Researcher: The target is a Rha family transcriptional regulator from Alcaligenaceae: MHDSKLIDALGGTVEVAELCELTTGAVSQWRINGIPKGWKRFFRSHRPDVYQAWEGSMLPSQTMGPPAAGRNHA

The starting antibody Fv, numbered sequentially along each chain, is: VH: QVQLKESGPGLVQPSQTLSLTCTVSGFPISKHSTNWVRQATGRGLEWMGGVLRKGIAVYNSALKSRLTITRDTSKSQVFLKMHSLQSEDTATYYCARFPPPGLDKEKQNYAWGQGTTVTVSS VL: DIQMTQSPASLSASLGETVTIECRASEDIGDDLAWYQQKPGKSPQLLIYNADNLETGVPSRFSGSGSGTQYSLKINSLQSEDVASYFCQHYGSFAYTFGGGTKLELK

This is the structural model for those sequences.
């Protein structure tokens, strides 16, 4: 789910739950059902660089290069 | 049990800056958001803004240009400053803790202060 | 910003009647909606949270309903102590909005 990637980019379920003053269960449901519009507006305002990077990653022609070197990265 | 108490001047002249303090007891303000709401006599409630538990300020877009909300966690105080007061800013000002979003309301205490009345008149 | 449109602005009813107050949101608010009662000179008191959950200590004659953009507060068997102003509030996503209020009076 593309919204799940935004949650990861914001720091993961626990971090997002702390930011939004919600339970981790509520944020976990967003990974399944999508992030509500109001919360997306808040994230766009609070973390615009993260939001814009995530928004740009949804373009159809973009290839998500394999993270092949991620674990071997220093 | 969370308690909130507003304090500040009761009478302010037009064009001056309003400064209000919300003193919070019973719960650390670093662990929950605190909001400001105002109400003109016989009128509706208007959310002005708040400070989140992480210290981020959020504002009503209609007031944002003249409003600043800050806090001092060591004194358990939340502050409101509003510039360029006019007569329509005459209201009772409350600080409040709202219900948490979502279904899972646990160990959360909503609370409102008793309010402080501010009159803007020459 | 989310707008909350509340109706009616004022309401007169007799003891024992059932009254309904409406609140419409400008977009889906996911049931992040509260109802408050406010008596003159007092702070608002929470009645209903999450659209239909009754706050502890609130009489069962109060009930909330609705979803999406349309919400209602119902007071069954109106009592004299129910004379007050009533407000809906959206409280999600740190962008809070109150409805314009409903002043309830006895006939």
């Amino acid at each position: 789910m593309h919204d799940s990637k935004l949650i990861d980019a914001l720091g993961g379920t626990v971090e997002v739950a702390e930011l939004c003053e919600l339970t981790t269960g509520a944020v976990s449901q967003w990974r399944i059902n999508g992030i509500p519009k109001g919360w997306k507006r808040f994230f766009r305002s609070h973390r615009p660089d993260v939001y814009q990077a995530w928004e740009g990653s949804m373009l159809p022609s973009q290839t998500m290069g394999p993270p092949a070197a991620g674990r071997n990265h220093a | 049990q969370v308690q909130l108490k507003e304090s500040g001047p009761g009478l302010v002249q037009p064009s001056q800056t309003l400064s209000l303090t919300c003193t919070v007891s019973g719960f650390p303000i670093s662990k929950h958001s605190t909001n400001w709401v105002r109400q003109a006599t016989g009128r509706g409630l208007e959310w002005m803004g708040g400070v989140l538990r992480k210290g981020i300020a959020v504002y009503n877009s209609a007031l944002k240009s003249r409003l600043t909300i800050t806090r001092d966690t060591s004194k358990s105080q939340v502050f409101l400053k509003m510039h360029s007061l006019q007569s329509e800013d005459t209201a009772t000002y409350y600080c409040a803790r709202f219900p948490p979003p979502g279904l899972d309301k646990e160990k959360q205490n909503y609370a409102w202060g008793q309010g402080t009345t501010v009159t803007v008149s020459s | 910003d989310i707008q909350m449109t509340q109706s009616p602005a004022s309401l007169s009813a007799s003891l024992g009647e059932t009254v309904t107050i409406e609140c419409r949101a400008s977009e889906d608010i996911g049931d992040d909606l509260a109802w408050y009662q406010q008596k003159p000179g007092k702070s608002p008191q929470l009645l209903i949270y999450n659209a239909d959950n009754l706050e502890t200590g609130v009489p069962s004659r109060f009930s909330g309903s609705g979803s999406g953009t349309q919400y209602s507060l119902k007071i069954n068997s109106l009592q004299s102590e129910d004379v007050a102003s009533y407000f809906c509030q959206h409280y999600g996503s740190f962008a809070y909005t109150f409805g314009g209020g409903t002043k309830l009076e006895l006939k």

How does it sit?

Modeller: All structures and outcomes here are computed predictions, not measurements. Heavy-chain S33 hydrogen-bonds to target E21, while heavy-chain R53 contacts E21 and forms a salt bridge with target E18. Heavy-chain L52 rests on target F42, I56 on H46, and P101 on L22 and W39. Light-chain E27 pairs with target R41, S93 lies against G38 and W39, and F94 spans C20, E21, W39 and F42. This design is our first template.

Researcher: Could heavy-chain I56T and D104G with light-chain F94L boost binding?

Modeller: No, predicted binding falls sharply, and no reliable pose emerges. Heavy-chain D104 has no steady contact, but the other mutations shrink side chains that touch the target, which may cost hydrophobic packing.

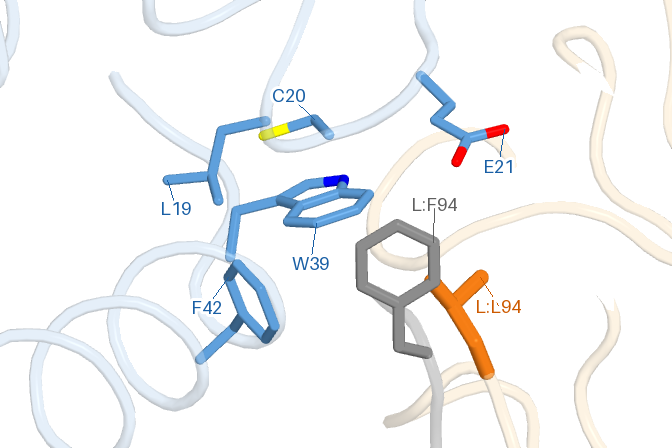
Light-chain F94L near target C20, E21, W39 and F42, with the old side chain gray, the new orange and target residues blue. The close-ups each come from a single predicted structure, whose polar contacts are dashed; some don't hold up in repeat predictions, and the text doesn't count them.

Researcher: Is heavy-chain A57E with light-chain S93D deleterious?

Modeller: Yes, binding is predicted to weaken. Heavy-chain position 57, in CDR-H2, stays clear of the target. Light-chain D93 keeps serine's contacts with target G38 and W39, but a charge may sit poorly against that nonpolar surface.

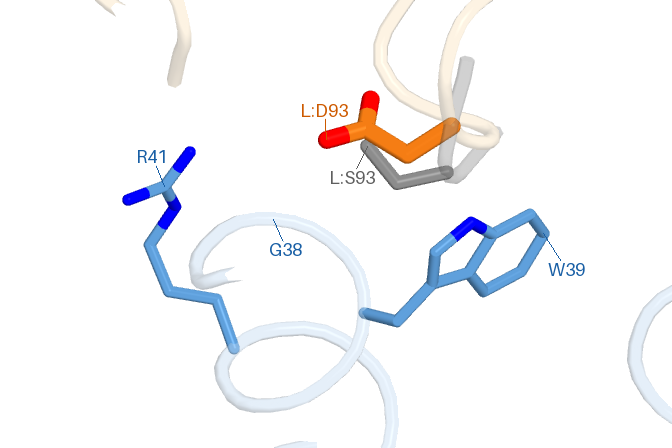
Light-chain S93D beside target G38, W39 and R41.

Researcher: How does the variant with heavy-chain V58I and Q108E compare with the template?

Modeller: It is expected to bind about as well, so the template stays. Isoleucine, like valine, only grazes target F42, and neither residue at heavy-chain 108 makes steady contact.

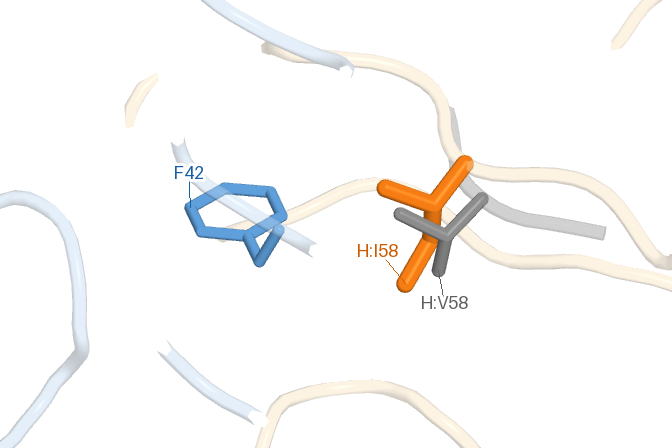
Heavy-chain V58I near target F42.

Researcher: Could heavy-chain V58E with D104Y strengthen binding?

Modeller: No, modelled binding is far weaker, with no dependable pose. A charge near target F42 or a bulky ring in CDR-H3 could be responsible, but the original residues have too little contact to explain it.

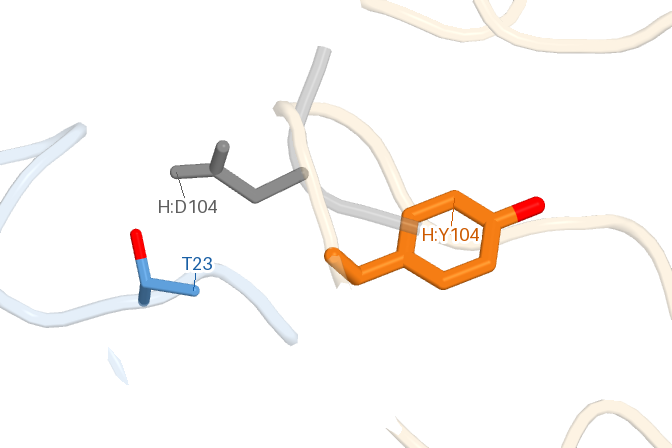
Heavy-chain D104Y near target T23.

Researcher: Does heavy-chain L52Y with light-chain S93Y harm binding?

Modeller: Yes, according to the prediction. Heavy-chain Y52 gives up leucine's contact with target F42 and merely brushes E21, while light-chain Y93 stays on target G38 and W39. A new salt bridge from heavy-chain K54 to target E15 apparently cannot compensate.

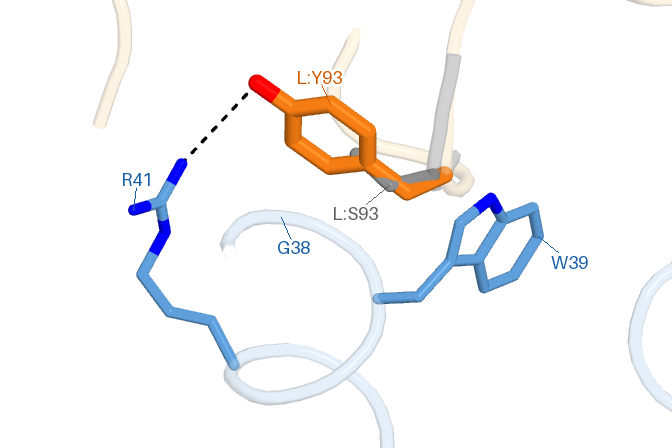
Light-chain S93Y beside target G38, W39 and R41.

Researcher: How does heavy-chain K54L and D104P with light-chain F94L compare?

Modeller: Predicted binding is much weaker, and the pose is uncertain. The variant removes a lysine near target E15 and E18, constrains CDR-H3 with proline and loses the light-chain aromatic ring. Any of these could matter.

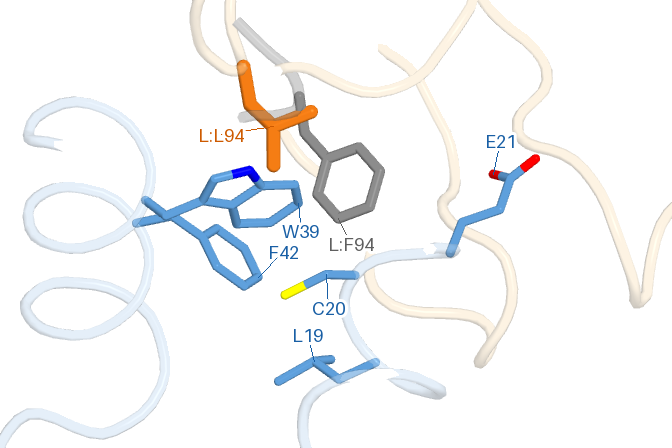
Light-chain F94L among target L19, C20, E21, W39 and F42.

Researcher: Could heavy-chain P101V with light-chain S93P improve binding?

Modeller: No, a large loss is expected. Heavy-chain V101 hardly reaches target L22 and W39, where proline sits snugly. Light-chain P93 retains contact with target G38 and W39, though moving proline between loops may alter both backbones.

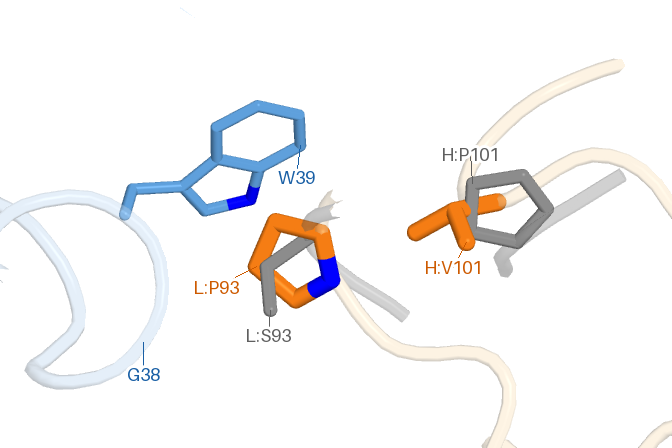
Light-chain S93P and heavy-chain P101V near target G38 and W39, with the old binder laid onto the new pose.

Researcher: Are heavy-chain S33G and A57E with light-chain S93A deleterious?

Modeller: No, they are predicted to help, and this variant becomes the template. Heavy-chain G33 loses serine's hydrogen bond to target E21, while heavy-chain R53 trades its backbone hydrogen bond to E21 for a salt bridge. Heavy-chain E57 makes no steady contact. Light-chain A93 offers target G38 and W39 a small nonpolar surface. Either that fit or the charge pairing could explain the gain.

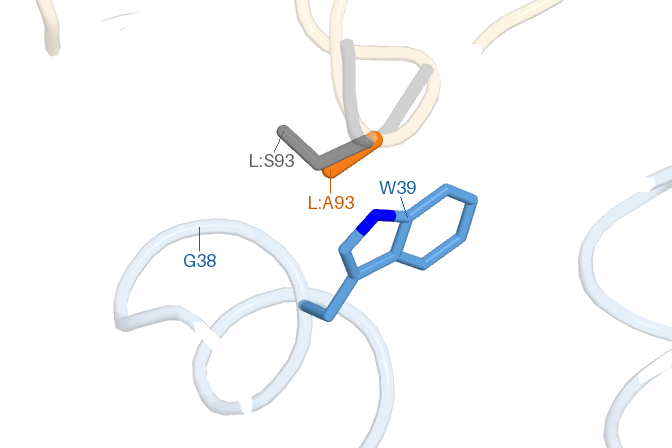
Light-chain S93A beside target G38 and W39.

Researcher: How does light-chain A93D with F94L compare with this template?

Modeller: It is predicted to bind far more weakly. Light-chain D93 gains a salt bridge to target R41 but leaves W39, and L94 keeps target W39 and F42 but loses C20 and E21. Heavy-chain R53 also loses its bridge to target E21. The new charge pair seems a poor exchange.

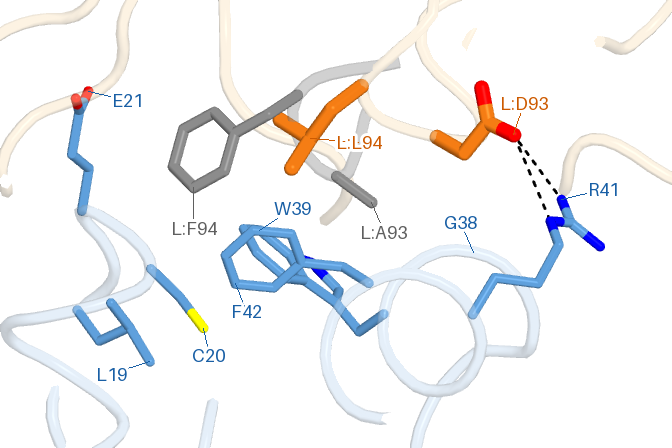
Light-chain F94L and A93D near target C20, E21, G38, W39, R41 and F42.

Researcher: Could light-chain A93E with F94I boost binding?

Modeller: No, computed binding drops steeply. Light-chain E93 leaves target W39, touches P36 and hydrogen-bonds to the G38 backbone, while I94 reaches only target W39 and F42. The pose shifts, pulling heavy-chain L52, I56 and P101 off target F42, H46 and W39, respectively.

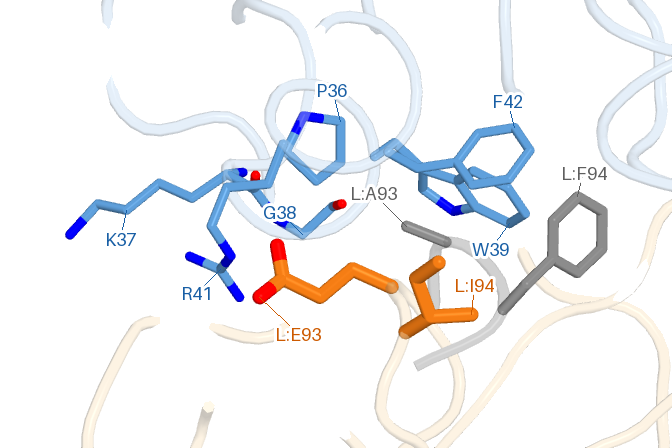
Light-chain F94I and A93E near target P36, G38, W39 and F42, with the old binder laid onto the new pose.

Researcher: Is heavy-chain P101Q with Q108E detrimental?

Modeller: No, predicted binding improves, making this the template. Heavy-chain Q101 keeps target W39 but lets go of L22, and E108 has no steady contact. Q108E made little difference alongside V58I, which hints at P101Q, but neither is tested alone and the contacts don't explain the gain.

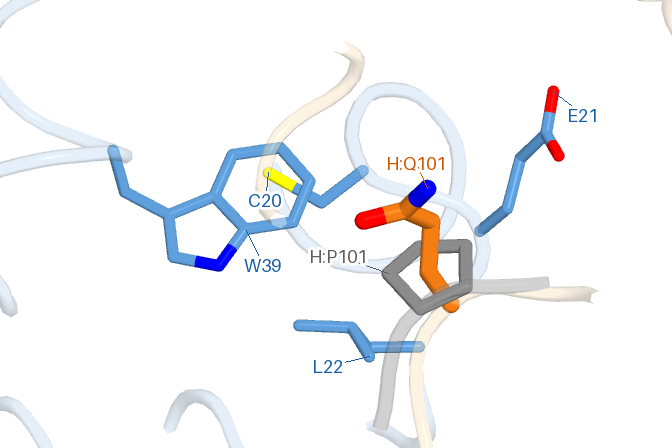
Heavy-chain P101Q near target C20, E21, L22 and W39.

Researcher: How does heavy-chain G33S and K54L with light-chain F94L compare?

Modeller: It is expected to bind much more weakly. The restored heavy-chain serine only skims target E21, and L54 settles against target E18. Light-chain L94 loses target E21. The heavy chain also loses the R53 bridge to target E21 and the Q101 contact with target W39, so the damage seems distributed.

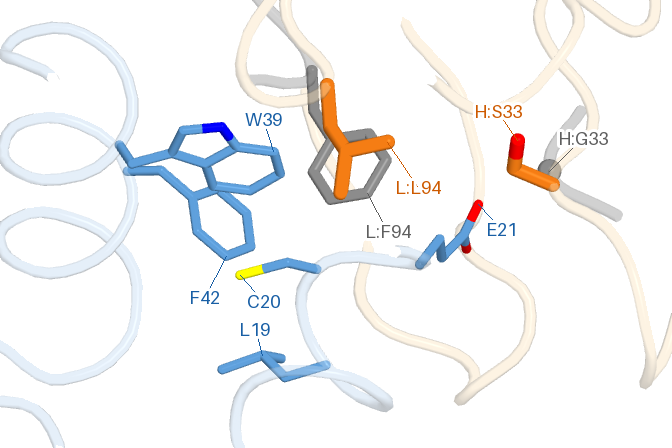
Light-chain F94L and heavy-chain G33S near target C20, E21, W39 and F42.

Researcher: Could heavy-chain Q101Y with light-chain F94L tighten binding?

Modeller: No, predicted binding is far poorer, without a trustworthy pose. Both original residues touch target W39, so enlarging one and shrinking the other may spoil the fit around it.

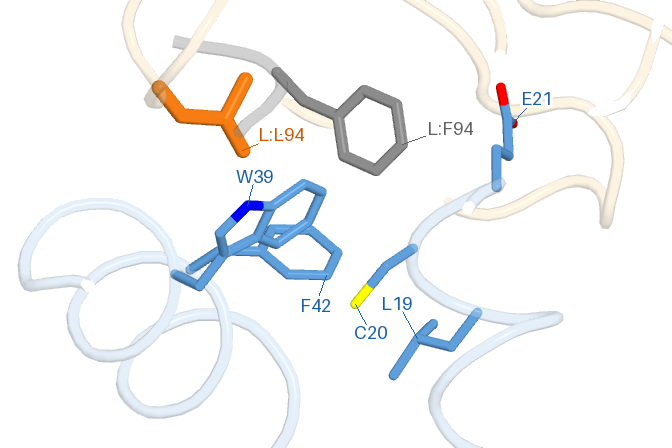
Light-chain F94L near target C20, E21, W39 and F42, with the variant laid onto the earlier design's pose.

Researcher: Is heavy-chain Q101K with light-chain A93V deleterious?

Modeller: Yes, strongly so in the model. Heavy-chain K101 keeps target W39, adds L22 and hydrogen-bonds to the C20 backbone, while light-chain V93 stays on target G38 and W39. However, heavy-chain L52 and I56 leave target F42 and H46, and R53 switches its bridge from target E21 to E18. Local gains seem to cost CDR-H2 its hold.

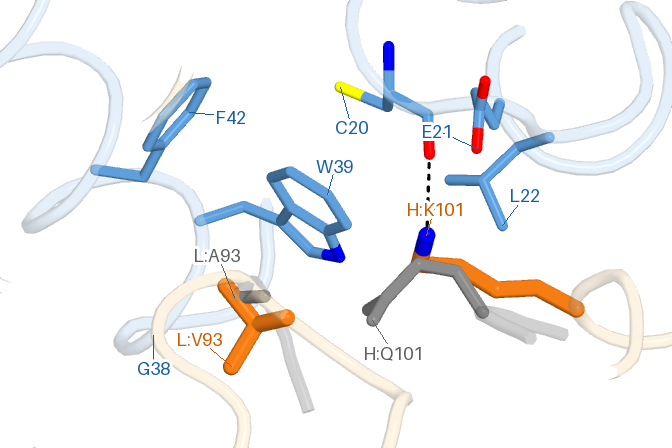
Heavy-chain Q101K and light-chain A93V near target C20, L22, G38 and W39.

Researcher: How does heavy-chain P100R and L103R with light-chain F94L compare?

Modeller: Predicted binding is far weaker. Heavy-chain R100 newly touches target E21 and L22, while R103 stays clear. Light-chain L94 trades target C20 and E21 for G38. The pose moves, separating heavy-chain L52 from target F42 and light-chain E27 from target R41.

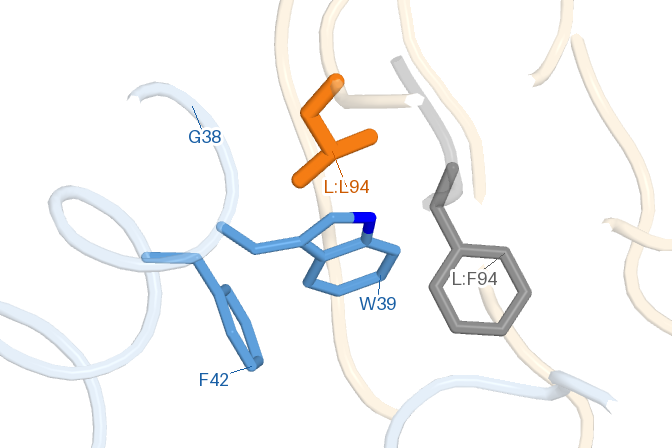
Light-chain F94L near target G38, W39 and F42, with the old binder laid onto the new pose.

Researcher: Which design is best overall?

Modeller: The one carrying heavy-chain S33G, A57E, P101Q and Q108E with light-chain S93A. It has a confidently modelled interface and far better predicted binding than the start: VH: QVQLKESGPGLVQPSQTLSLTCTVSGFPISKHGTNWVRQATGRGLEWMGGVLRKGIEVYNSALKSRLTITRDTSKSQVFLKMHSLQSEDTATYYCARFPPQGLDKEKENYAWGQGTTVTVSS VL: DIQMTQSPASLSASLGETVTIECRASEDIGDDLAWYQQKPGKSPQLLIYNADNLETGVPSRFSGSGSGTQYSLKINSLQSEDVASYFCQHYGAFAYTFGGGTKLELK

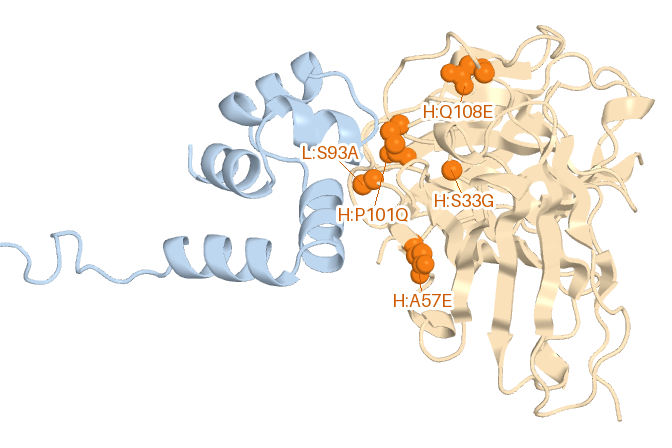
The final complex, with the target pale blue, the binder pale orange and side chains differing from the start as orange spheres.

Researcher: What does this target want from a binder?

Modeller: The predictions favor close packing around target W39 and F42, flanked by salt bridges from heavy-chain R53 to target E21 and light-chain E27 to target R41. They favor phenylalanine at light-chain 94: every variant with leucine or isoleucine there fares far worse, although always alongside other mutations. Beside it, light-chain 93 appears best as small, nonpolar alanine, rather than anything bulkier or acidic.

On the heavy chain, they favor aliphatic L52 and I56 against target F42 and H46, glycine at 33, and glutamine at 101 against target W39, with the caveat that these choices are never isolated. Avoid trading this packing for extra polar contacts, since new salt bridges and hydrogen bonds repeatedly accompany weaker predicted binding when it is lost.